Mutational analysis of a nanobody designed against a bacterial calcium-binding protein

The target was a bacterial calcium-binding protein with the sequence: MARRVDQGKTRRAHTGPKRLSTRQLNELVEDAILDAHDESEQRVGFHAVLEEHLAVPFTTTILGMSVEVEGVDFNDAEEIVAICRRGRHRQLISLADLPLPSPPPRGWEWVQAYRHWIRGGR

The starting nanobody, numbered sequentially along its chain, was: DVQLQESGGGLVQAGGSLRLSCAASGSTGSILMMGWWRQAPGKEREFVARILARRHIKLADSVKGRFTISIDSAENTLALQMNRLKPEDTAVYYCFARTRREYWGQGTQVTVSS

A model of the two together, with the target as the first chain:
Amino acid sequence: MARRVDQGKTRRAHTGPKRLSTRQLNELVEDAILDAHDESEQRVGFHAVLEEHLAVPFTTTILGMSVEVEGVDFNDAEEIVAICRRGRHRQLISLADLPLPSPPPRGWEWVQAYRHWIRGGR
Amino acid sequence: DVQLQESGGGLVQAGGSLRLSCAASGSTGSILMMGWWRQAPGKEREFVARILARRHIKLADSVKGRFTISIDSAENTLALQMNRLKPEDTAVYYCFARTRREYWGQGTQVTVSS
Repeated sequence: MARRVDQGKTRRAHTGPKRLSTRQLNELVEDAILDAHDESEQRVGFHAVLEEHLAVPFTTTILGMSVEVEGVDFNDAEEIVAICRRGRHRQLISLADLPLPSPPPRGWEWVQAYRHWIRGGR
Repeated sequence: DVQLQESGGGLVQAGGSLRLSCAASGSTGSILMMGWWRQAPGKEREFVARILARRHIKLADSVKGRFTISIDSAENTLALQMNRLKPEDTAVYYCFARTRREYWGQGTQVTVSS
């Protein structure tokens, strides 16, 4: 029988937080939607945490073009969108679809939590 | 913290109108949603209307076409214009605001008599 060794204390210091576990995502979702009565209020909670924690402006690439993300807003469907600027043009891009740069801006974990929540993670 | 103060409730005949107001004070810059809920005696508190991001309005089906919700951007004052009131609209009306946290006013009584 091969010997199994469970170190239990393996650190991930060298693996920066490029992916969050389901448990980590669920904890962020719970924080964002605290005391919300319905999905509309849950989206307000996410907008609040994004506004508080997501460092803007930041630059990302969409369809090969460099754009500056200036913040978040709601579209007519009450979905959270990124406010994107390129030169004098502004466009609202679904936050669920917004590519994040490498390295990502501070607060990027809240974008991942929002995506997790809209996919049914609760 | 956010403080909410309702006004405008009272007694009105069926078919009449009332205008409720809710003044928000304190840390109001983070308020993203404001609205109205109501509670009739012996019933659960129920949704009436809300504004999200000062522009996205939702009304309960039972009040569509009769109630109008608006917000004065200069004063952070929420209003509910209630027209063609019915006895079943009788309730305590609560102003509601949401940031990361929820805030409620003390409520204002609306009584609609036959």

All structures and effects on binding reported here came from computational modelling and scoring, not from experiment.

1. The mutation E102R, in CDR3 of the nanobody, raised predicted affinity. Glu102 had hydrogen-bonded to target His37 but had also placed a negative charge near target Glu41. Arginine kept the hydrogen bond, packed against His37 and formed a salt bridge with Glu41. Turning a repulsion into an attraction probably accounted for the gain, and this variant became the parent.

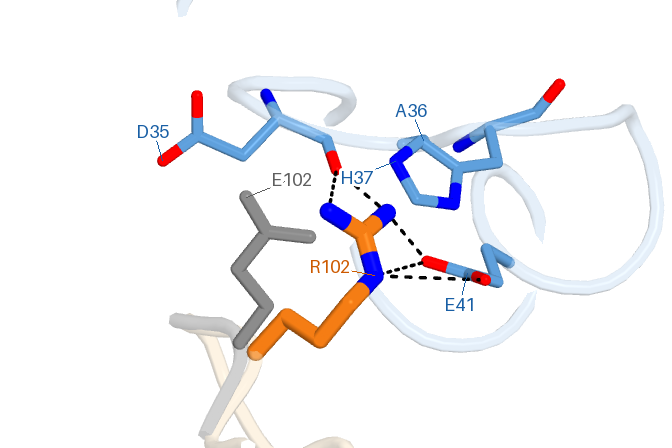
E102R beside target His37 and Glu41, with the old side chain in gray, the new one in orange and target residues in blue. Here and below, any dashes link polar atoms that lie close in one sampled model; only those that persist from model to model count as bonds in the text.

2. In CDR2, L52I was inferior to the parent by the score. Leu52 had rested against target Phe74 and Glu78, whereas isoleucine touched Val44 and Phe74, and binder His56 also lost its contact with Glu78. Branching closer to the backbone may have fitted this surface less well. Leucine was retained.

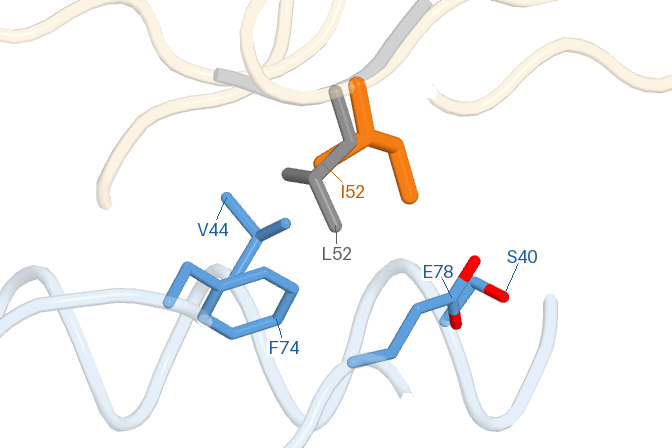
L52I with target Val44, Phe74 and Glu78.

3. Together, the CDR3 mutations R100W and R102N were predicted to be strongly deleterious. In the parent, Arg100 formed salt bridges with target Asp31 and Glu52, and Arg102 formed one with Glu41. The variant could not be placed reliably on the target and was discarded. Removing two positive charges from an acidic site was a plausible cause, although their separate effects were unresolved.

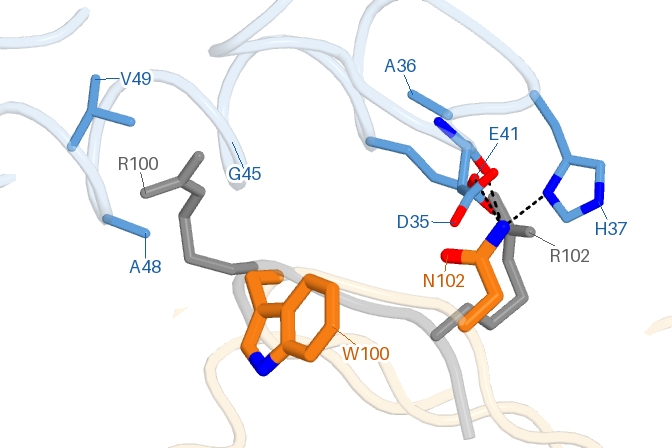
R100W and R102N with target His37, Glu41, Ala48 and Val49.

4. Predicted affinity was lower with R50F, in CDR2. Arg50 had made a hydrogen bond to target Ser40 and a salt bridge with Glu78, while the uncharged phenyl ring merely lay against Ser40. Elsewhere, binder Arg55 switched its salt bridge from target Asp73 to Asp76, and binder Arg102 lost its contacts with His37. The missing polar interactions probably explained the decline, and the parent was kept.

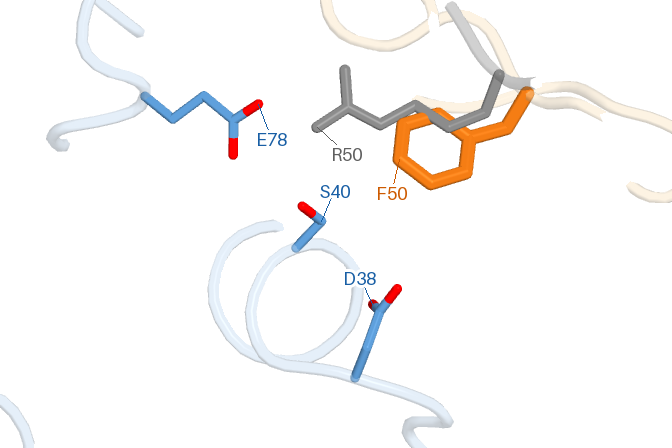
R50F near target Asp38, Ser40 and Glu78.

5. The CDR1 mutation L32G was superior by the score and was carried forward. Leucine had packed against target Val44, His47 and Ala48, whereas glycine only grazed Val44. Binder Leu52 gained a contact with Val44, and binder Arg98 lost a hydrogen bond to the backbone of target Asp35. The contacts did not clearly explain the gain, though removing the side chain may have let neighbouring residues settle against the target helix.

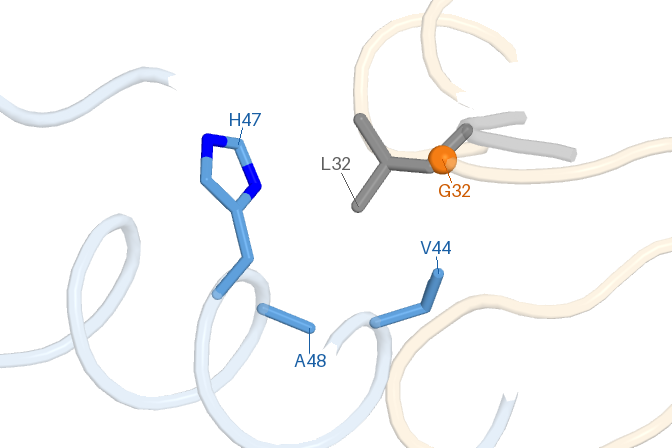
L32G alongside target Val44, His47 and Ala48.

6. Combining R50N in CDR2 with F96R in CDR3 gave much lower predicted affinity. Arg96 formed a salt bridge with target Glu41, which phenylalanine had scarcely reached, but the short Asn50 held neither Ser40 nor Glu78. Binder Met33 also lost its packing against target Ser40 and Val44, and Arg102 its hydrogen bond to His37. The new charge pair apparently could not offset these losses, and neither mutation was kept.

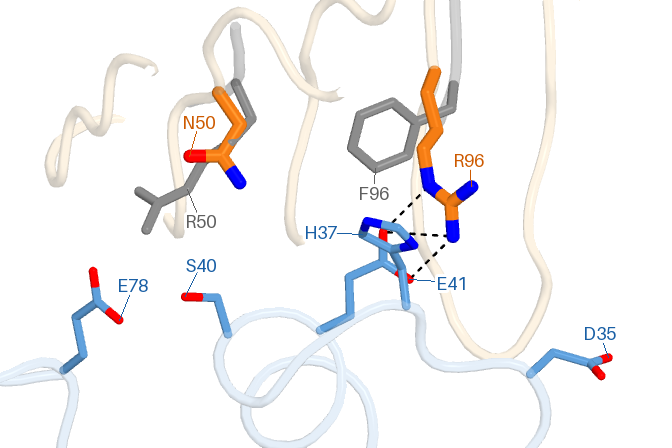
R50N and F96R with target His37, Ser40, Glu41 and Glu78.

7. R50Y was predicted to be deleterious. Tyrosine preserved the hydrogen bond from this CDR2 position to target Ser40 but, being neutral, could not replace the salt bridge with Glu78. This suggested that the Ser40 bond alone was insufficient, and Arg50 remained.

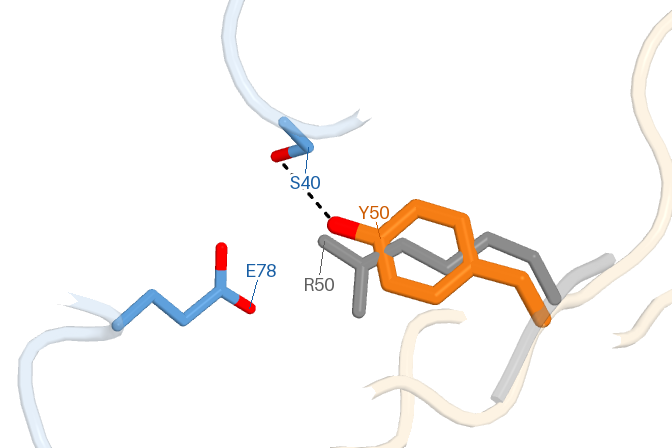
R50Y with target Ser40 and Glu78.

8. The adjacent CDR2 mutations L52R and A53Y produced a variant far inferior by the score. In the parent, Leu52 contacted target Ser40, Val44, Phe74 and Glu78, and Ala53 lay against Phe74. No reliable binding arrangement emerged for the variant, which was dropped. Two larger side chains, one of them charged, may have overcrowded this partly hydrophobic patch.

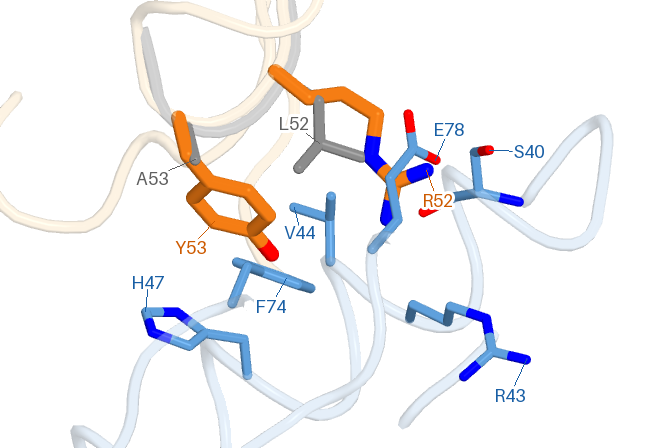
L52R and A53Y, superimposed on the parent's pose, with target Val44, His47, Phe74 and Glu78.

9. Pairing L52A in CDR2 with R102V in CDR3 lowered predicted affinity sharply. Alanine truncated the leucine that had packed against target Val44 and Phe74, while valine removed the charge that had paired with Glu41. The modelled complex was too uncertain to assign new contacts. Both loops may have been weakened at once, and the parent stood.

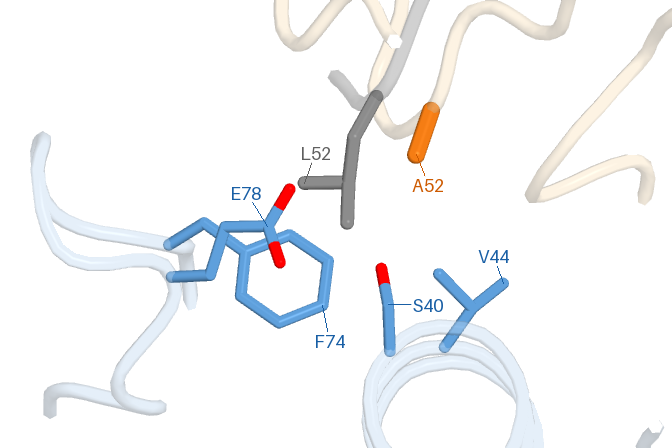
L52A near target Ser40, Val44, Phe74 and Glu78.

10. R100K, in CDR3, was predicted to be roughly neutral. Lysine maintained the salt bridge with target Asp31 and the packing against Val49, but did not bridge to Glu52. A positive charge on a long aliphatic stem therefore seemed sufficient, with the Glu52 interaction adding little. In the absence of a clear gain, the parent kept Arg100.

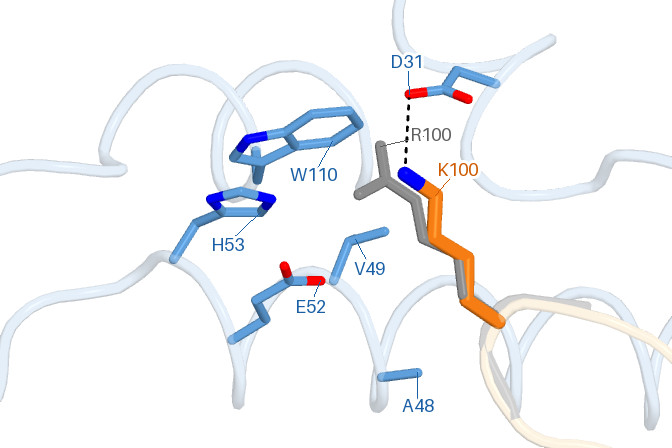
R100K with target Asp31, Val49 and Glu52.

11. With H56I, in CDR2, predicted affinity was higher. Histidine had hydrogen-bonded to the backbone of target Asn75 and packed against Asp76 and Glu78, and isoleucine kept only the packing. No new contact explained the improvement, but an aliphatic side chain may have fitted the carbon portions of these acidic residues better, or cost less to remove from water. The variant became the parent.

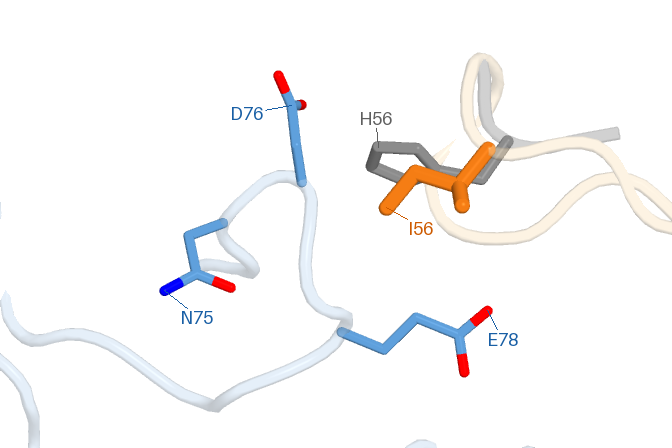
H56I beside target Asn75, Asp76 and Glu78.

12. Retested on the new parent, L52I was again inferior by the score and was not adopted. This time isoleucine kept the same target partners as leucine: Val44, Phe74 and Glu78. Binder Phe96 gained a contact with target His37, while binder Arg98 lost one with Ala36. These changes offered no clear explanation, but together with round 2 the result implied that shape mattered here as well as hydrophobicity.

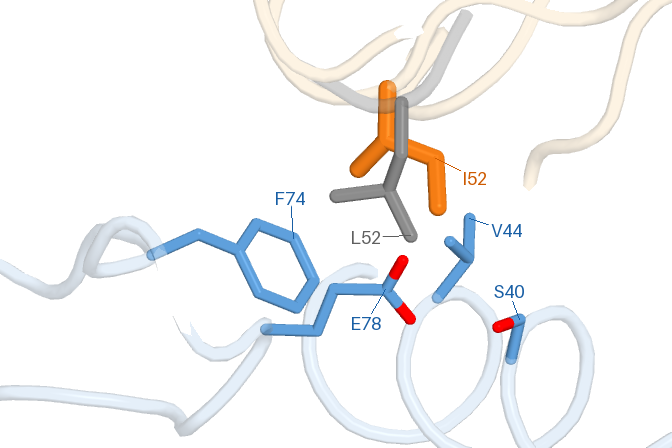
L52I alongside target Ser40, Val44, Phe74 and Glu78.

13. The CDR3 pair R98I and T99M was predicted to be deleterious. Arg98 had hydrogen-bonded to the backbone of target Leu34 and Asp35, formed a salt bridge with Glu41 and packed against Ala36, Glu41 and Val44. Isoleucine retained only the packing against Glu41 and Val44, and binder Trp37 lost contact with target His37. Met99, like threonine, hardly engaged the target. Loss of the polar bonds was a likely but unisolated cause, and both mutations were rejected.

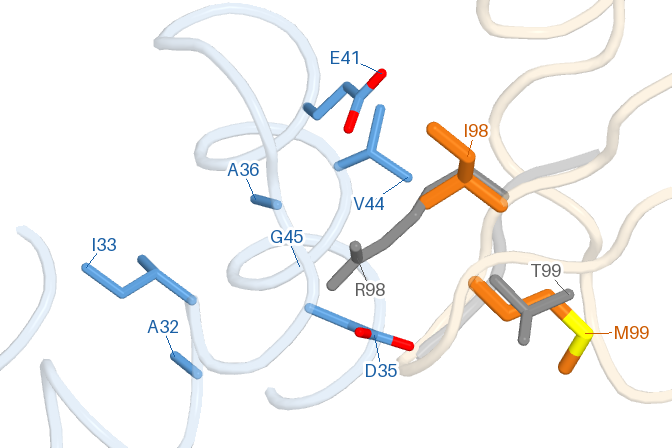
R98I and T99M with target Asp35, Ala36, Glu41 and Val44.

14. R50K left predicted affinity far below that of the parent. Lysine conserved the charge in CDR2 and the hydrogen bond to target Ser40, yet formed no salt bridge with Glu78. The longer reach and forked guanidinium group of arginine were probably needed to engage both partners, so charge alone did not suffice. Arg50 was retained.

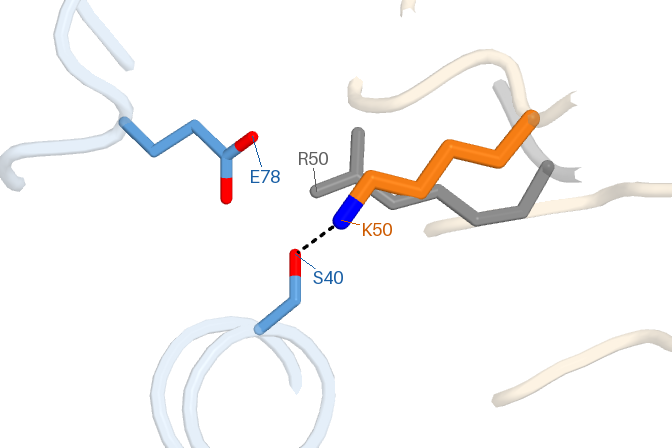
R50K near target Ser40 and Glu78.

15. The CDR2 mutation I56R was far inferior by the score. Arginine still packed against target Asp76 and Glu78, and it added a hydrogen bond to the Asp76 backbone and a salt bridge with Glu78. The only contact lost was between binder Arg100 and target Ala48, so the contacts did not account for the decline. Partly burying another charge near binder Arg50 and Arg55 may have been costly. Ile56 stayed.

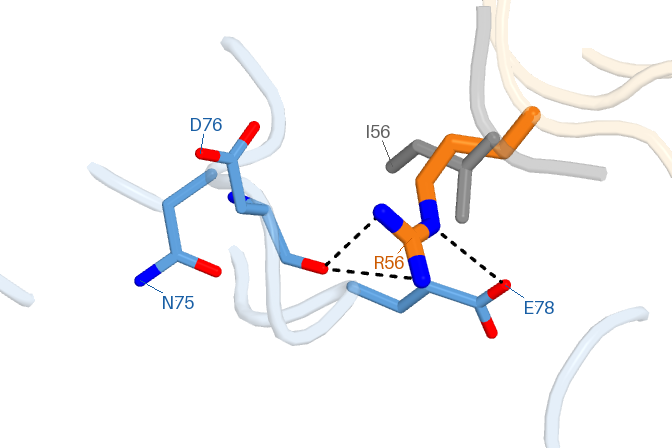
I56R with target Asn75, Asp76 and Glu78.

16. L52N, also in CDR2, was predicted to be strongly deleterious and was discarded. Asparagine exchanged the packing against target Val44, Phe74 and Glu78 for a hydrogen bond to Glu78, and the nanobody shifted on the target. Binder Arg50 lost its salt bridge with Glu78, Ala53 its packing against Phe74, and Arg55 its hydrogen bond to the Phe74 backbone. Leucine thus appeared to position the surrounding loop.

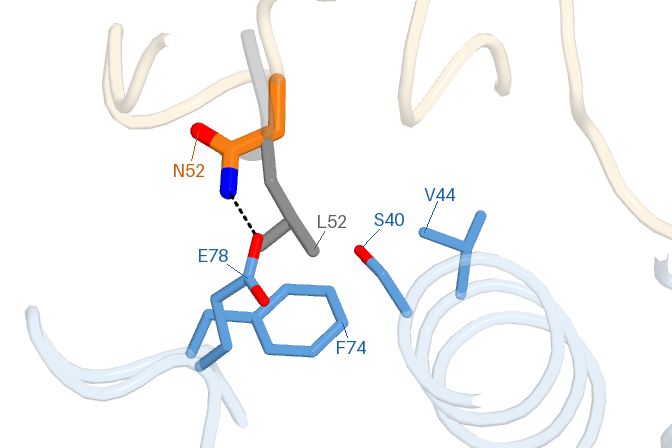
L52N beside target Val44, Phe74 and Glu78.

17. In CDR1, G32F lowered predicted affinity. Phenylalanine reached target His47, which glycine had not touched, but binder Leu52 lost its contact with target Val44. This mirrored round 5 and suggested that bulk at position 32 hindered the seating of CDR2. The parent kept its glycine.

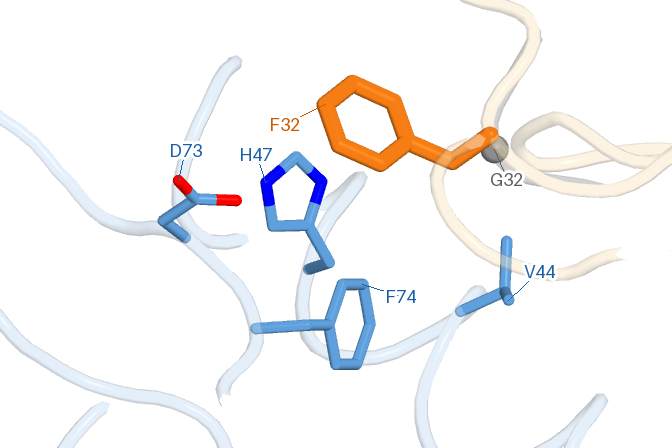
G32F with target Val44, His47 and Phe74.

18. Introduced together in CDR3, R98K and T99G were predicted to be beneficial, and both were carried forward. Lys98 kept the hydrogen bond to the backbone of target Leu34 and packed against Asp35, Ala36, Glu41 and Val44, but lacked arginine's Asp35 hydrogen bond and Glu41 salt bridge. Gly99, like threonine, only brushed target Val44, Gly45 and Ala48. The contacts left the gain unexplained. Glycine may have relaxed the loop, but neither mutation was tested alone.

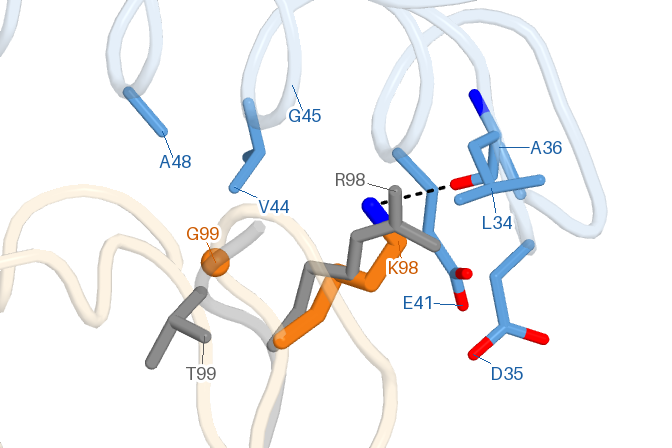
R98K and T99G with target Leu34, Asp35, Glu41 and Val44.

19. R50G in CDR2 combined with G99E in CDR3 gave much lower predicted affinity. Gly50 made no stable contact, and Glu99 remained at the margin of the interface. Binder Lys58 took up target Ser40 and Glu78, forming a salt bridge with the latter, but binder Met33 lost its contacts with Glu41 and Val44, and Ala53 its contact with Phe74. Both the loss of Arg50 and the added negative charge near an acidic surface could have contributed. The parent was unchanged.

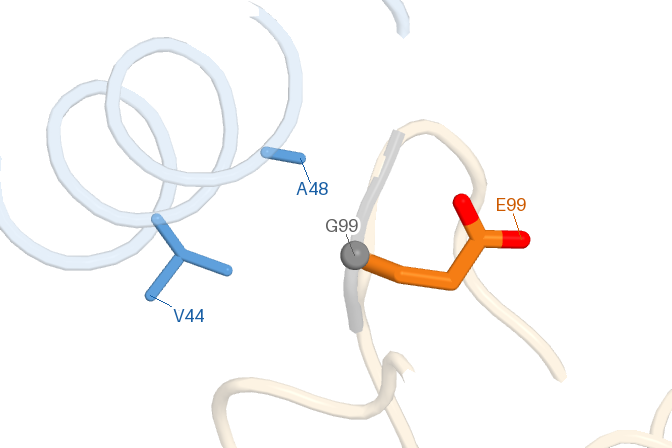
G99E near target Val44 and Ala48.

The best design arose in round 18, carried L32G, H56I, R98K, T99G and E102R, and was far superior to the starting nanobody by the score. Its interface was predicted with confidence, and its sequence was: DVQLQESGGGLVQAGGSLRLSCAASGSTGSIGMMGWWRQAPGKEREFVARILARRIIKLADSVKGRFTISIDSAENTLALQMNRLKPEDTAVYYCFAKGRRRYWGQGTQVTVSS

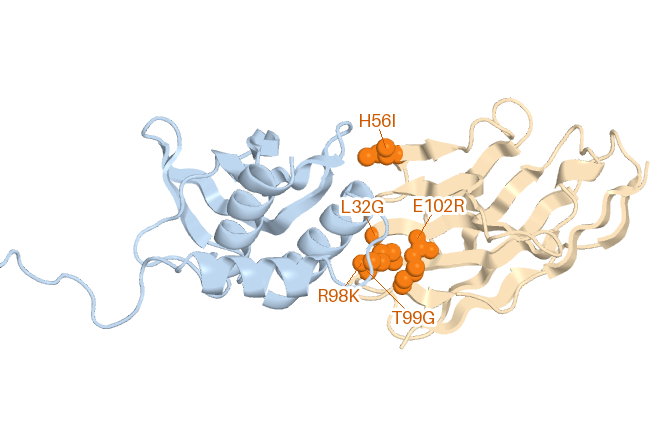
The final complex, with the target in pale blue, the nanobody in pale orange and side chains that differ from the start as orange spheres.

Overall, the predictions favored a binder that placed positive charges precisely against the acidic residues surrounding target Val44 and Phe74. Binder position 50 called for arginine, the only residue tested there that engaged both target Ser40 and Glu78. Position 102 favored arginine opposite target Glu41 and His37, whereas position 100 accepted arginine or lysine against target Asp31. At position 98, a long basic side chain that bonded to the backbone of target Leu34 appeared suitable, and lysine followed by Gly99 was the best combination tested.

Among the nonpolar positions, the predictions favored leucine at 52 against target Val44 and Phe74, isoleucine at 56 against target Asp76 and Glu78, and glycine at 32. Binder Met33, Ala53, Arg55 and the framework residue Trp37 completed the modelled interface, although none was mutated on its own. The predictions disfavored an acidic residue facing target Glu41, bulk at position 32, a polar or β-branched residue at 52, arginine at 56 and every tested replacement of Arg50. Added contacts were an unreliable guide, since some variants that gained a salt bridge had much lower predicted affinity, while others improved despite giving up hydrogen bonds.